Biochemist: What surface of the target does the binder cover?

Structural biologist: A long, mostly hydrophobic helical face of a Rhodococcus WXG100 family type VII secretion target. A two-helix minibinder lies along it. Every structure and outcome here is a prediction, untested by experiment.

Biochemist: Here is the target: MSDDTRSVRALVVESHQMAEYAAFVRATADALSSGMTKVDRHIEGLLDSWRGPAATAYREGWNDFHSGAVAVAGALVRMGDLLNEAGVAYSDTDQANARPHSSLNL

And the starting binder: DKAKLIKELKEEIRKLLAKLKKLSKKLYKPILEFMEDEEDDDDDDDDDSPPSRAKAKKIHEERMEIIDLLEKVVKL

Folding the sequences together gives this model.
Amino acid sequence: MSDDTRSVRALVVESHQMAEYAAFVRATADALSSGMTKVDRHIEGLLDSWRGPAATAYREGWNDFHSGAVAVAGALVRMGDLLNEAGVAYSDTDQANARPHSSLNL
Amino acid sequence: DKAKLIKELKEEIRKLLAKLKKLSKKLYKPILEFMEDEEDDDDDDDDDSPPSRAKAKKIHEERMEIIDLLEKVVKL
């Protein structure tokens, strides 16, 4: 086993760190989505009985906040997917142990 | 490549977070005022179930928890 085996092990360590980061990012996105759903239900209940210009202004501000939070959650999901793809690719190296130099990467 | 895309997504999230923090501050005050609007609106019989200061405070706290989660992502 040579430098190729060593390089594969180094990649496995980095992919594990990416997988941890991806898991944290995904959990944050899930918590954000869940929290937004909960708050949205409470606000809808509030707005059922609330009328007037102040209620209209609040509804508009909430729509903006909700759209922004959904956009953040979507970005977090995309980021988690990218990180997880990198981590999964390297995590699978134990089944593809060291190989003779089958691909010479320049 | 993927590293570049991740960096761009982090920046997008940072910009959105700043926007959300501003909106959060704009939304806090009306919730508290809503708790007190029962007086202003009408003497209606809202006994025991006005959108109360406790309900408005709960909504504010849940929103701030969301902001705290977003800030954890930025620090990564």

Each trial alters the baseline, the best design so far. What about the binder changes Leu20→Ile/Leu27→Ile/Leu69→Phe?

Structural biologist: Leu20 touches the target's Phe65, Gly68 and Ala69; Leu27 its Tyr58, Gly61, Trp62 and Phe65; Leu69 its Ala31. The variant ranks lower, with no reliable binding mode. Isoleucine's branching near the backbone may fit poorly, but the changes can't be separated.

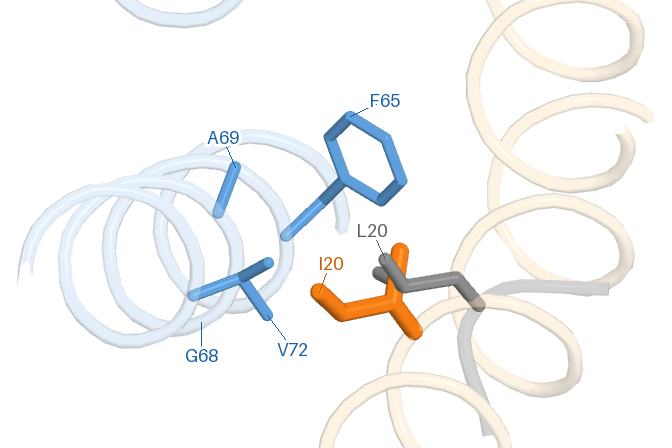
Leu20→Ile by target Phe65, Gly68 and Ala69, with the old side chain gray, the new orange and target residues blue. The close-ups each come from a single predicted structure, whose polar contacts are dashed; the text follows the consensus of the predictions, so the two can differ.

Biochemist: And Ile13→Gln/Glu62→Pro?

Structural biologist: Ile13 rests on target Ala75 and Leu76, while Glu62 salt-bridges Lys38 and hydrogen-bonds His42. This underperforms in silico, and its placement is uncertain. Burying a polar group or putting proline inside a helix could each be responsible.

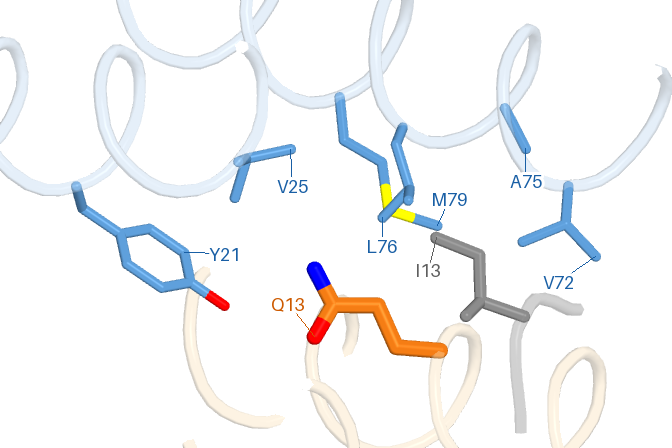
Ile13→Gln near target Ala75 and Leu76.

Biochemist: What does Ile31→Ala/Arg63→Thr do?

Structural biologist: Ile31 contacts target Tyr58, and Arg63 target Phe65. The pair ranks higher and becomes the baseline. Ala31 only grazes Leu46, Trp50 and Tyr58, and Thr63 keeps Phe65. Less crowding, or removing a charge from a hydrophobic patch, may help.

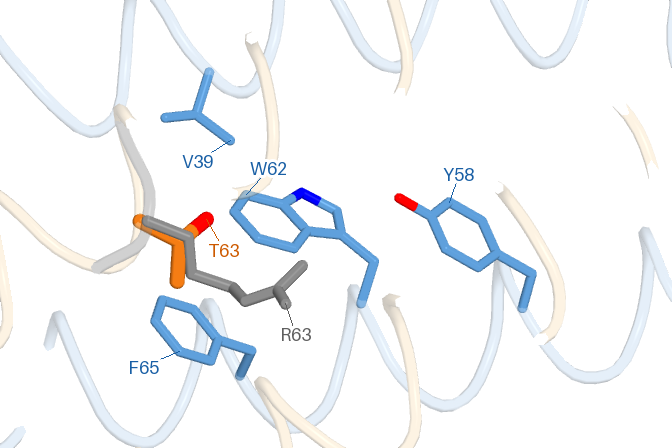
Arg63→Thr among target Val39, Trp62 and Phe65.

Biochemist: How about Phe34→Ile/Ile66→Met/Val73→Lys?

Structural biologist: Phe34 meets target Leu46 and Trp50; Ile66 meets Leu32, Gly35 and Met36. Val73 nestles against the target's Phe24, Thr28 and Leu76, its backbone hydrogen-bonding Tyr21. I expect a far weaker binder, and no dependable pose emerges. A long, charged lysine in valine's niche is one suspect.

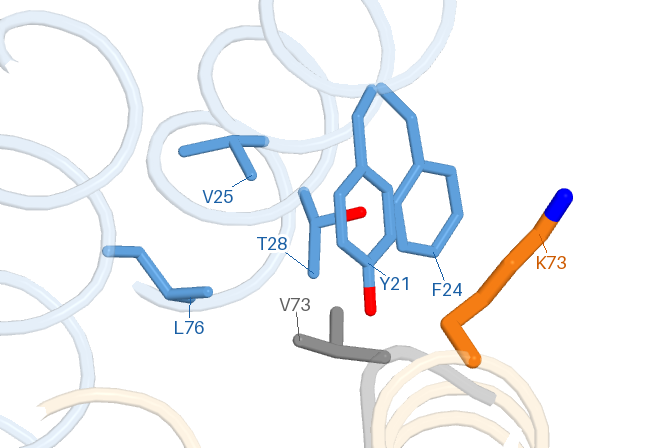
Val73→Lys by target Phe24, Thr28 and Leu76.

Biochemist: And Leu27→Ile/Val73→Tyr?

Structural biologist: Leu27 lies over target Gly61 and its aromatic neighbors, and Val73 occupies that same niche. This ranks far lower, again without a credible pose. Position 73 may lack room for large side chains, though Ile27 could contribute.

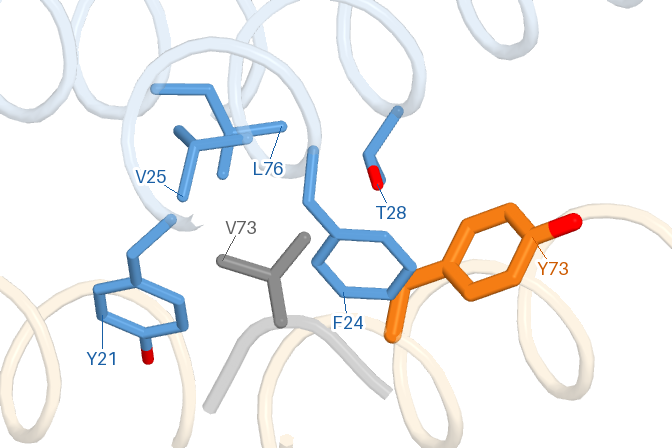
Val73→Tyr by target Tyr21, Phe24 and Thr28.

Biochemist: What about Lys2→Leu alone?

Structural biologist: Lys2 lies against target Glu85. The change underperforms in silico. Leu2 touches Ala86 instead, and probably forfeits a useful attraction to the glutamate.

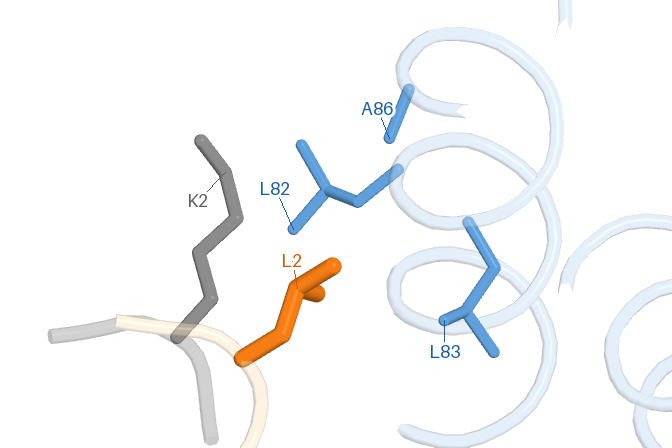
Lys2→Leu near target Leu82 and Ala86, with the old binder overlaid on the new pose.

Biochemist: And Lys2→Leu/Leu9→Ala/Leu23→Ile?

Structural biologist: Besides Lys2 on target Glu85, Leu9 covers Ala75, Arg78 and Met79, and Leu23 covers Asp64 and Phe65. The combination ranks lower. Leu2 touches Glu85 and Ala86, Ile23 keeps both partners, and Ala9 retains only Met79. Lost packing may matter, but Leu2 already scores worse alone.

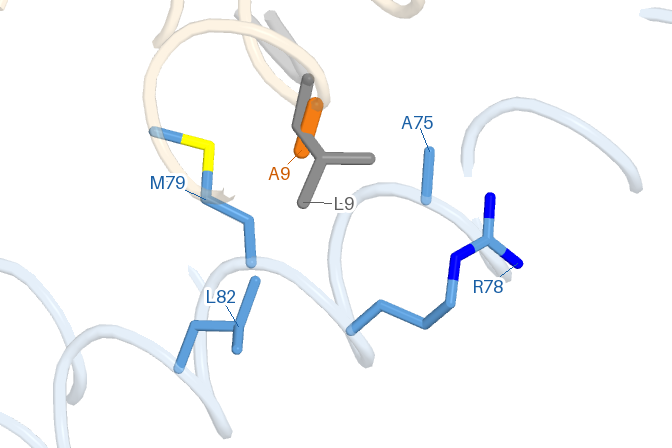
Leu9→Ala facing target Ala75, Arg78 and Met79.

Biochemist: What happens with Lys58→His/Lys72→Tyr?

Structural biologist: Lys58 leans on target His42, and Lys72 on target Phe24. Weaker binding is predicted. Tyr72 keeps Phe24, but His58 has no lasting partner, and binder Glu62 loses its hydrogen bond to His42. Loosening there may outweigh small gains elsewhere.

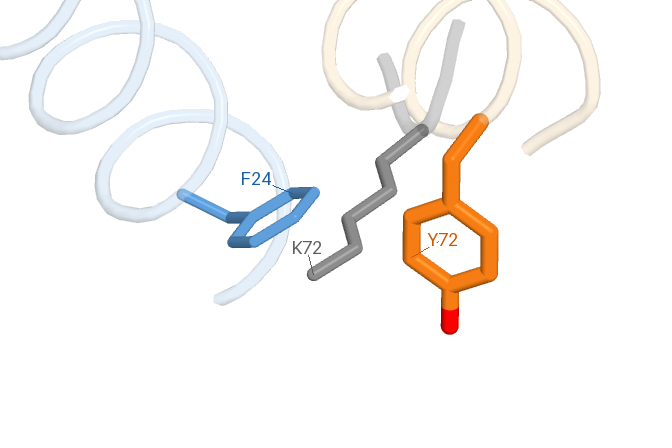
Lys72→Tyr beside target Phe24.

Biochemist: And Leu27→Ala by itself?

Structural biologist: Leu27 spans target Tyr58, Gly61, Trp62 and Phe65. Shortening it lowers the ranking. Ala27 touches only Gly61. Glycine has no side chain, so it presumably leaves a hollow that alanine cannot fill.

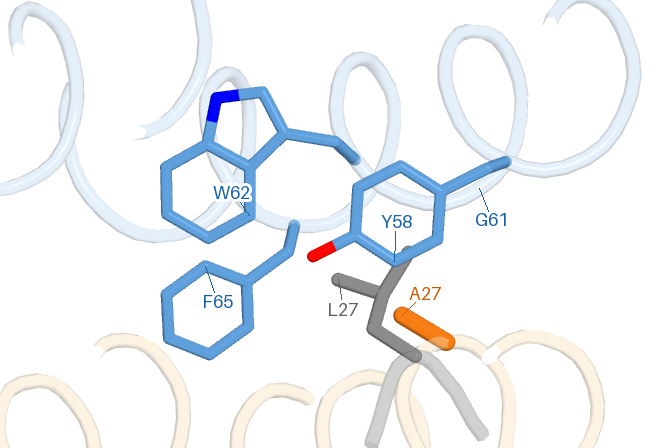
Leu27→Ala amid target Tyr58, Gly61, Trp62 and Phe65.

Biochemist: What of Leu20→Met?

Structural biologist: In this baseline, Leu20 contacts target Phe65 and Gly68. The variant outperforms it in silico and is carried forward. Met20 also reaches Ala69, suggesting that a flexible, unbranched chain follows this shallow surface better.

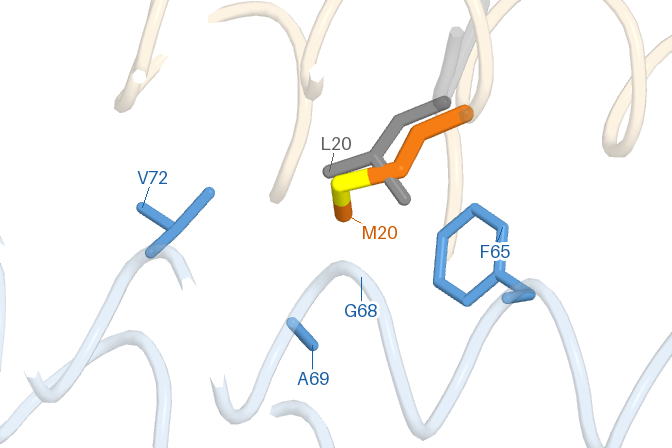
Leu20→Met over target Phe65, Gly68 and Ala69.

Biochemist: How does Glu62→Phe/Leu76→Tyr fare?

Structural biologist: Glu62 touches target Val39 and hydrogen-bonds His42, while the binder's terminal Leu76 sits on Tyr21 and Phe24. This is expected to be a weaker binder. Both rings keep the hydrophobic contacts, but Phe62 cannot make the hydrogen bond, a plausible cost. Some nearby packing disappears too.

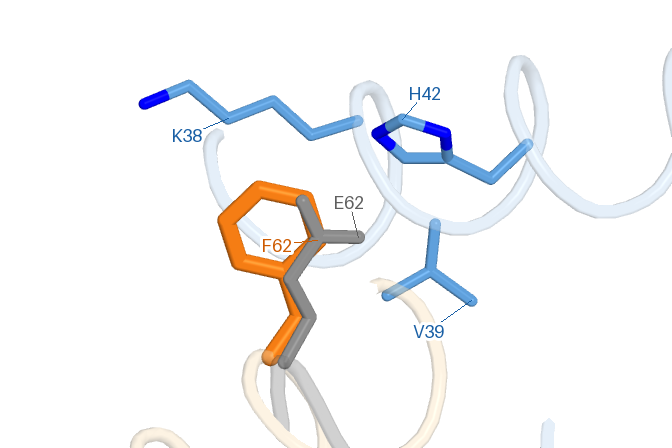
Glu62→Phe by target Lys38, Val39 and His42.

Biochemist: And Leu5→Lys?

Structural biologist: Leu5 rests against target Leu82. Lysine ranks lower. It still touches Leu82, but a charged side chain is probably a poorer partner for leucine.

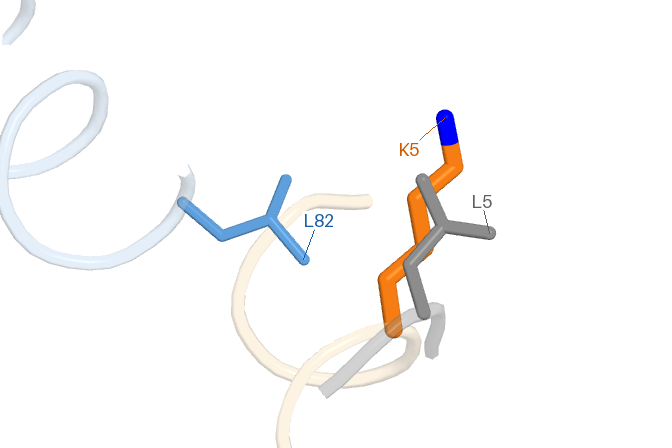
Leu5→Lys beside target Leu82.

Biochemist: What about Leu16→Val/Leu27→Tyr/Lys58→Leu?

Structural biologist: Leu16 contacts target Ala71 and Val72, Leu27 now contacts Tyr58 and Gly61, and Lys58 contacts His42. The set underperforms in silico. Val16 trades Ala71 for Gly68, Tyr27 adds Ala57, and Leu58 keeps His42. These contacts offer no clear explanation.

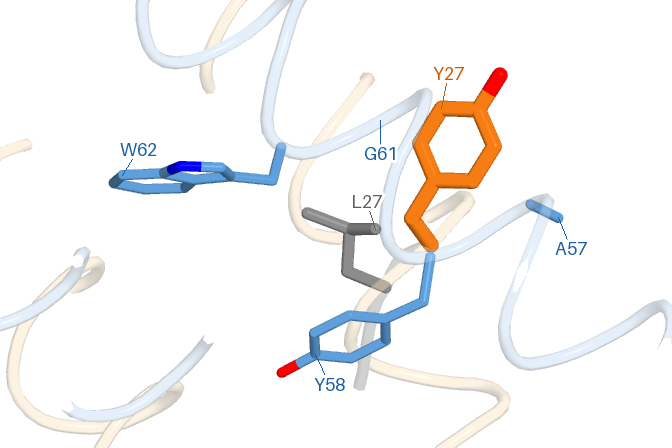
Leu27→Tyr near target Ala57, Tyr58 and Gly61.

Biochemist: And Leu27→Met/Ser52→Gln/Thr63→Leu?

Structural biologist: Leu27 lies on target Tyr58 and Gly61, Ser52 has no consistent partner, and Thr63 touches Val39 and Phe65. This is expected to be a stronger binder, so it becomes the baseline. Met27 and Leu63 each add target Trp62. Gln52 reaches Leu46 and Trp50 and hydrogen-bonds the backbone of Ser49. Fuller packing and the new bond may both contribute.

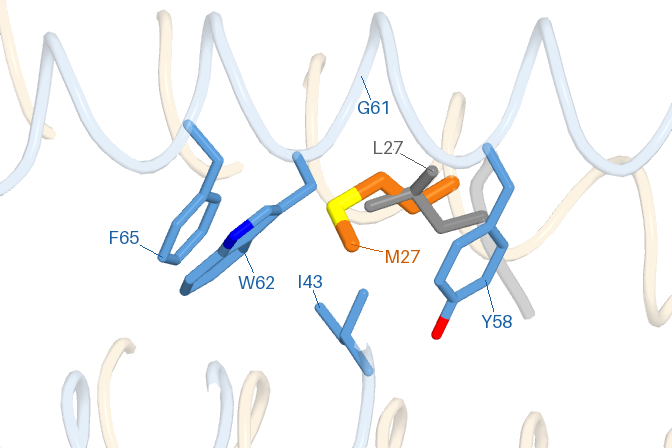
Leu27→Met among target Tyr58, Gly61 and Trp62.

Biochemist: What does Leu69→Ile do?

Structural biologist: Leu69 covers target Thr28 and Ala31. The ranking is about level, so the baseline stays. Ile69 just brushes Thr28, and binder Lys2 loses its salt bridge to Glu85. Position 69 seems to tolerate some lost packing.

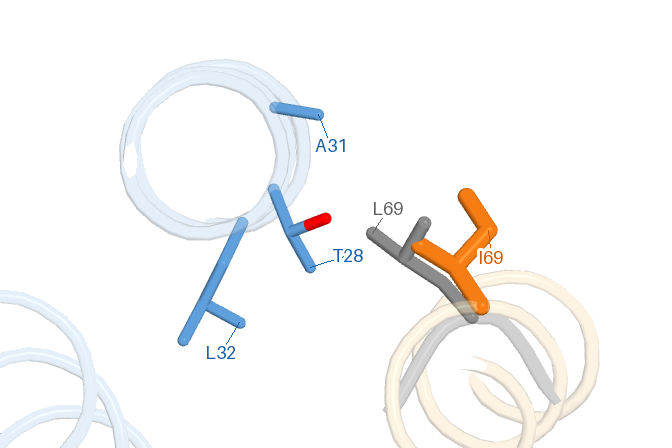
Leu69→Ile near target Thr28 and Ala31.

Biochemist: And Pro30→Ile/Phe34→His?

Structural biologist: Pro30 touches target Trp50 and Tyr58, and Phe34 touches Trp50. The pair ranks higher and is kept. Ile30 adds Ala54 and Ala57, while His34 hydrogen-bonds Trp50 and packs against it and Ala54. Wider coverage, the new bond or a more regular helix without proline could explain the gain.

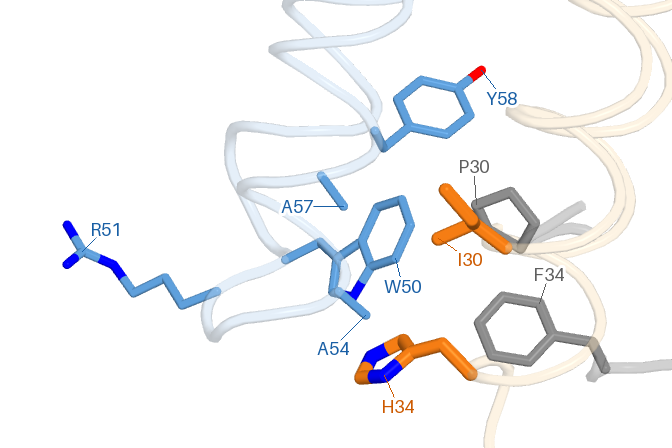
Pro30→Ile/Phe34→His around target Trp50, Ala54, Ala57 and Tyr58.

Biochemist: Which design is best overall?

Structural biologist: That one, carrying Leu20→Met/Leu27→Met/Pro30→Ile/Ile31→Ala/Phe34→His/Ser52→Gln/Arg63→Leu. It ranks far higher than the start, with a confidently predicted interface.

Its sequence is: DKAKLIKELKEEIRKLLAKMKKLSKKMYKIALEHMEDEEDDDDDDDDDSPPQRAKAKKIHEELMEIIDLLEKVVKL

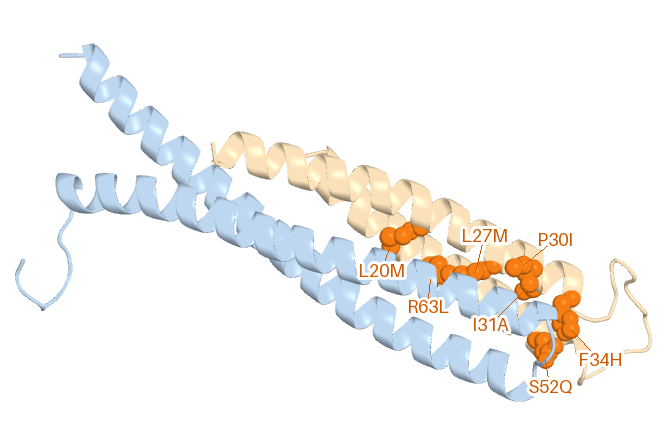
The final complex, with the target pale blue, the binder pale orange and changed side chains as orange spheres.

Biochemist: So what does this target want from a binder?

Structural biologist: The predictions favor a long hydrophobic stripe with polar partners at its edges. Single changes give the clearest evidence: methionine at binder position 20 over target Gly68, more than alanine at 27 over Gly61, leucine at 5 against Leu82, and lysine at 2 near Glu85.

Grouped changes support, less certainly, Met27 and Leu63 against the target's aromatic cluster around Trp62, and Ile30, a small Ala31, His34 and Gln52 around its Trp50 loop. They also favor keeping the binder's hydrophobic Leu9, Ile13 and Ile66, its compact Val73, and Glu62 for the hydrogen bond to target His42.

The modelled results argue against charge at binder position 5, or losing it at 2. They also suggest avoiding large side chains at 73, isoleucine at 27, and proline or phenylalanine at 62, though none of those appears in isolation.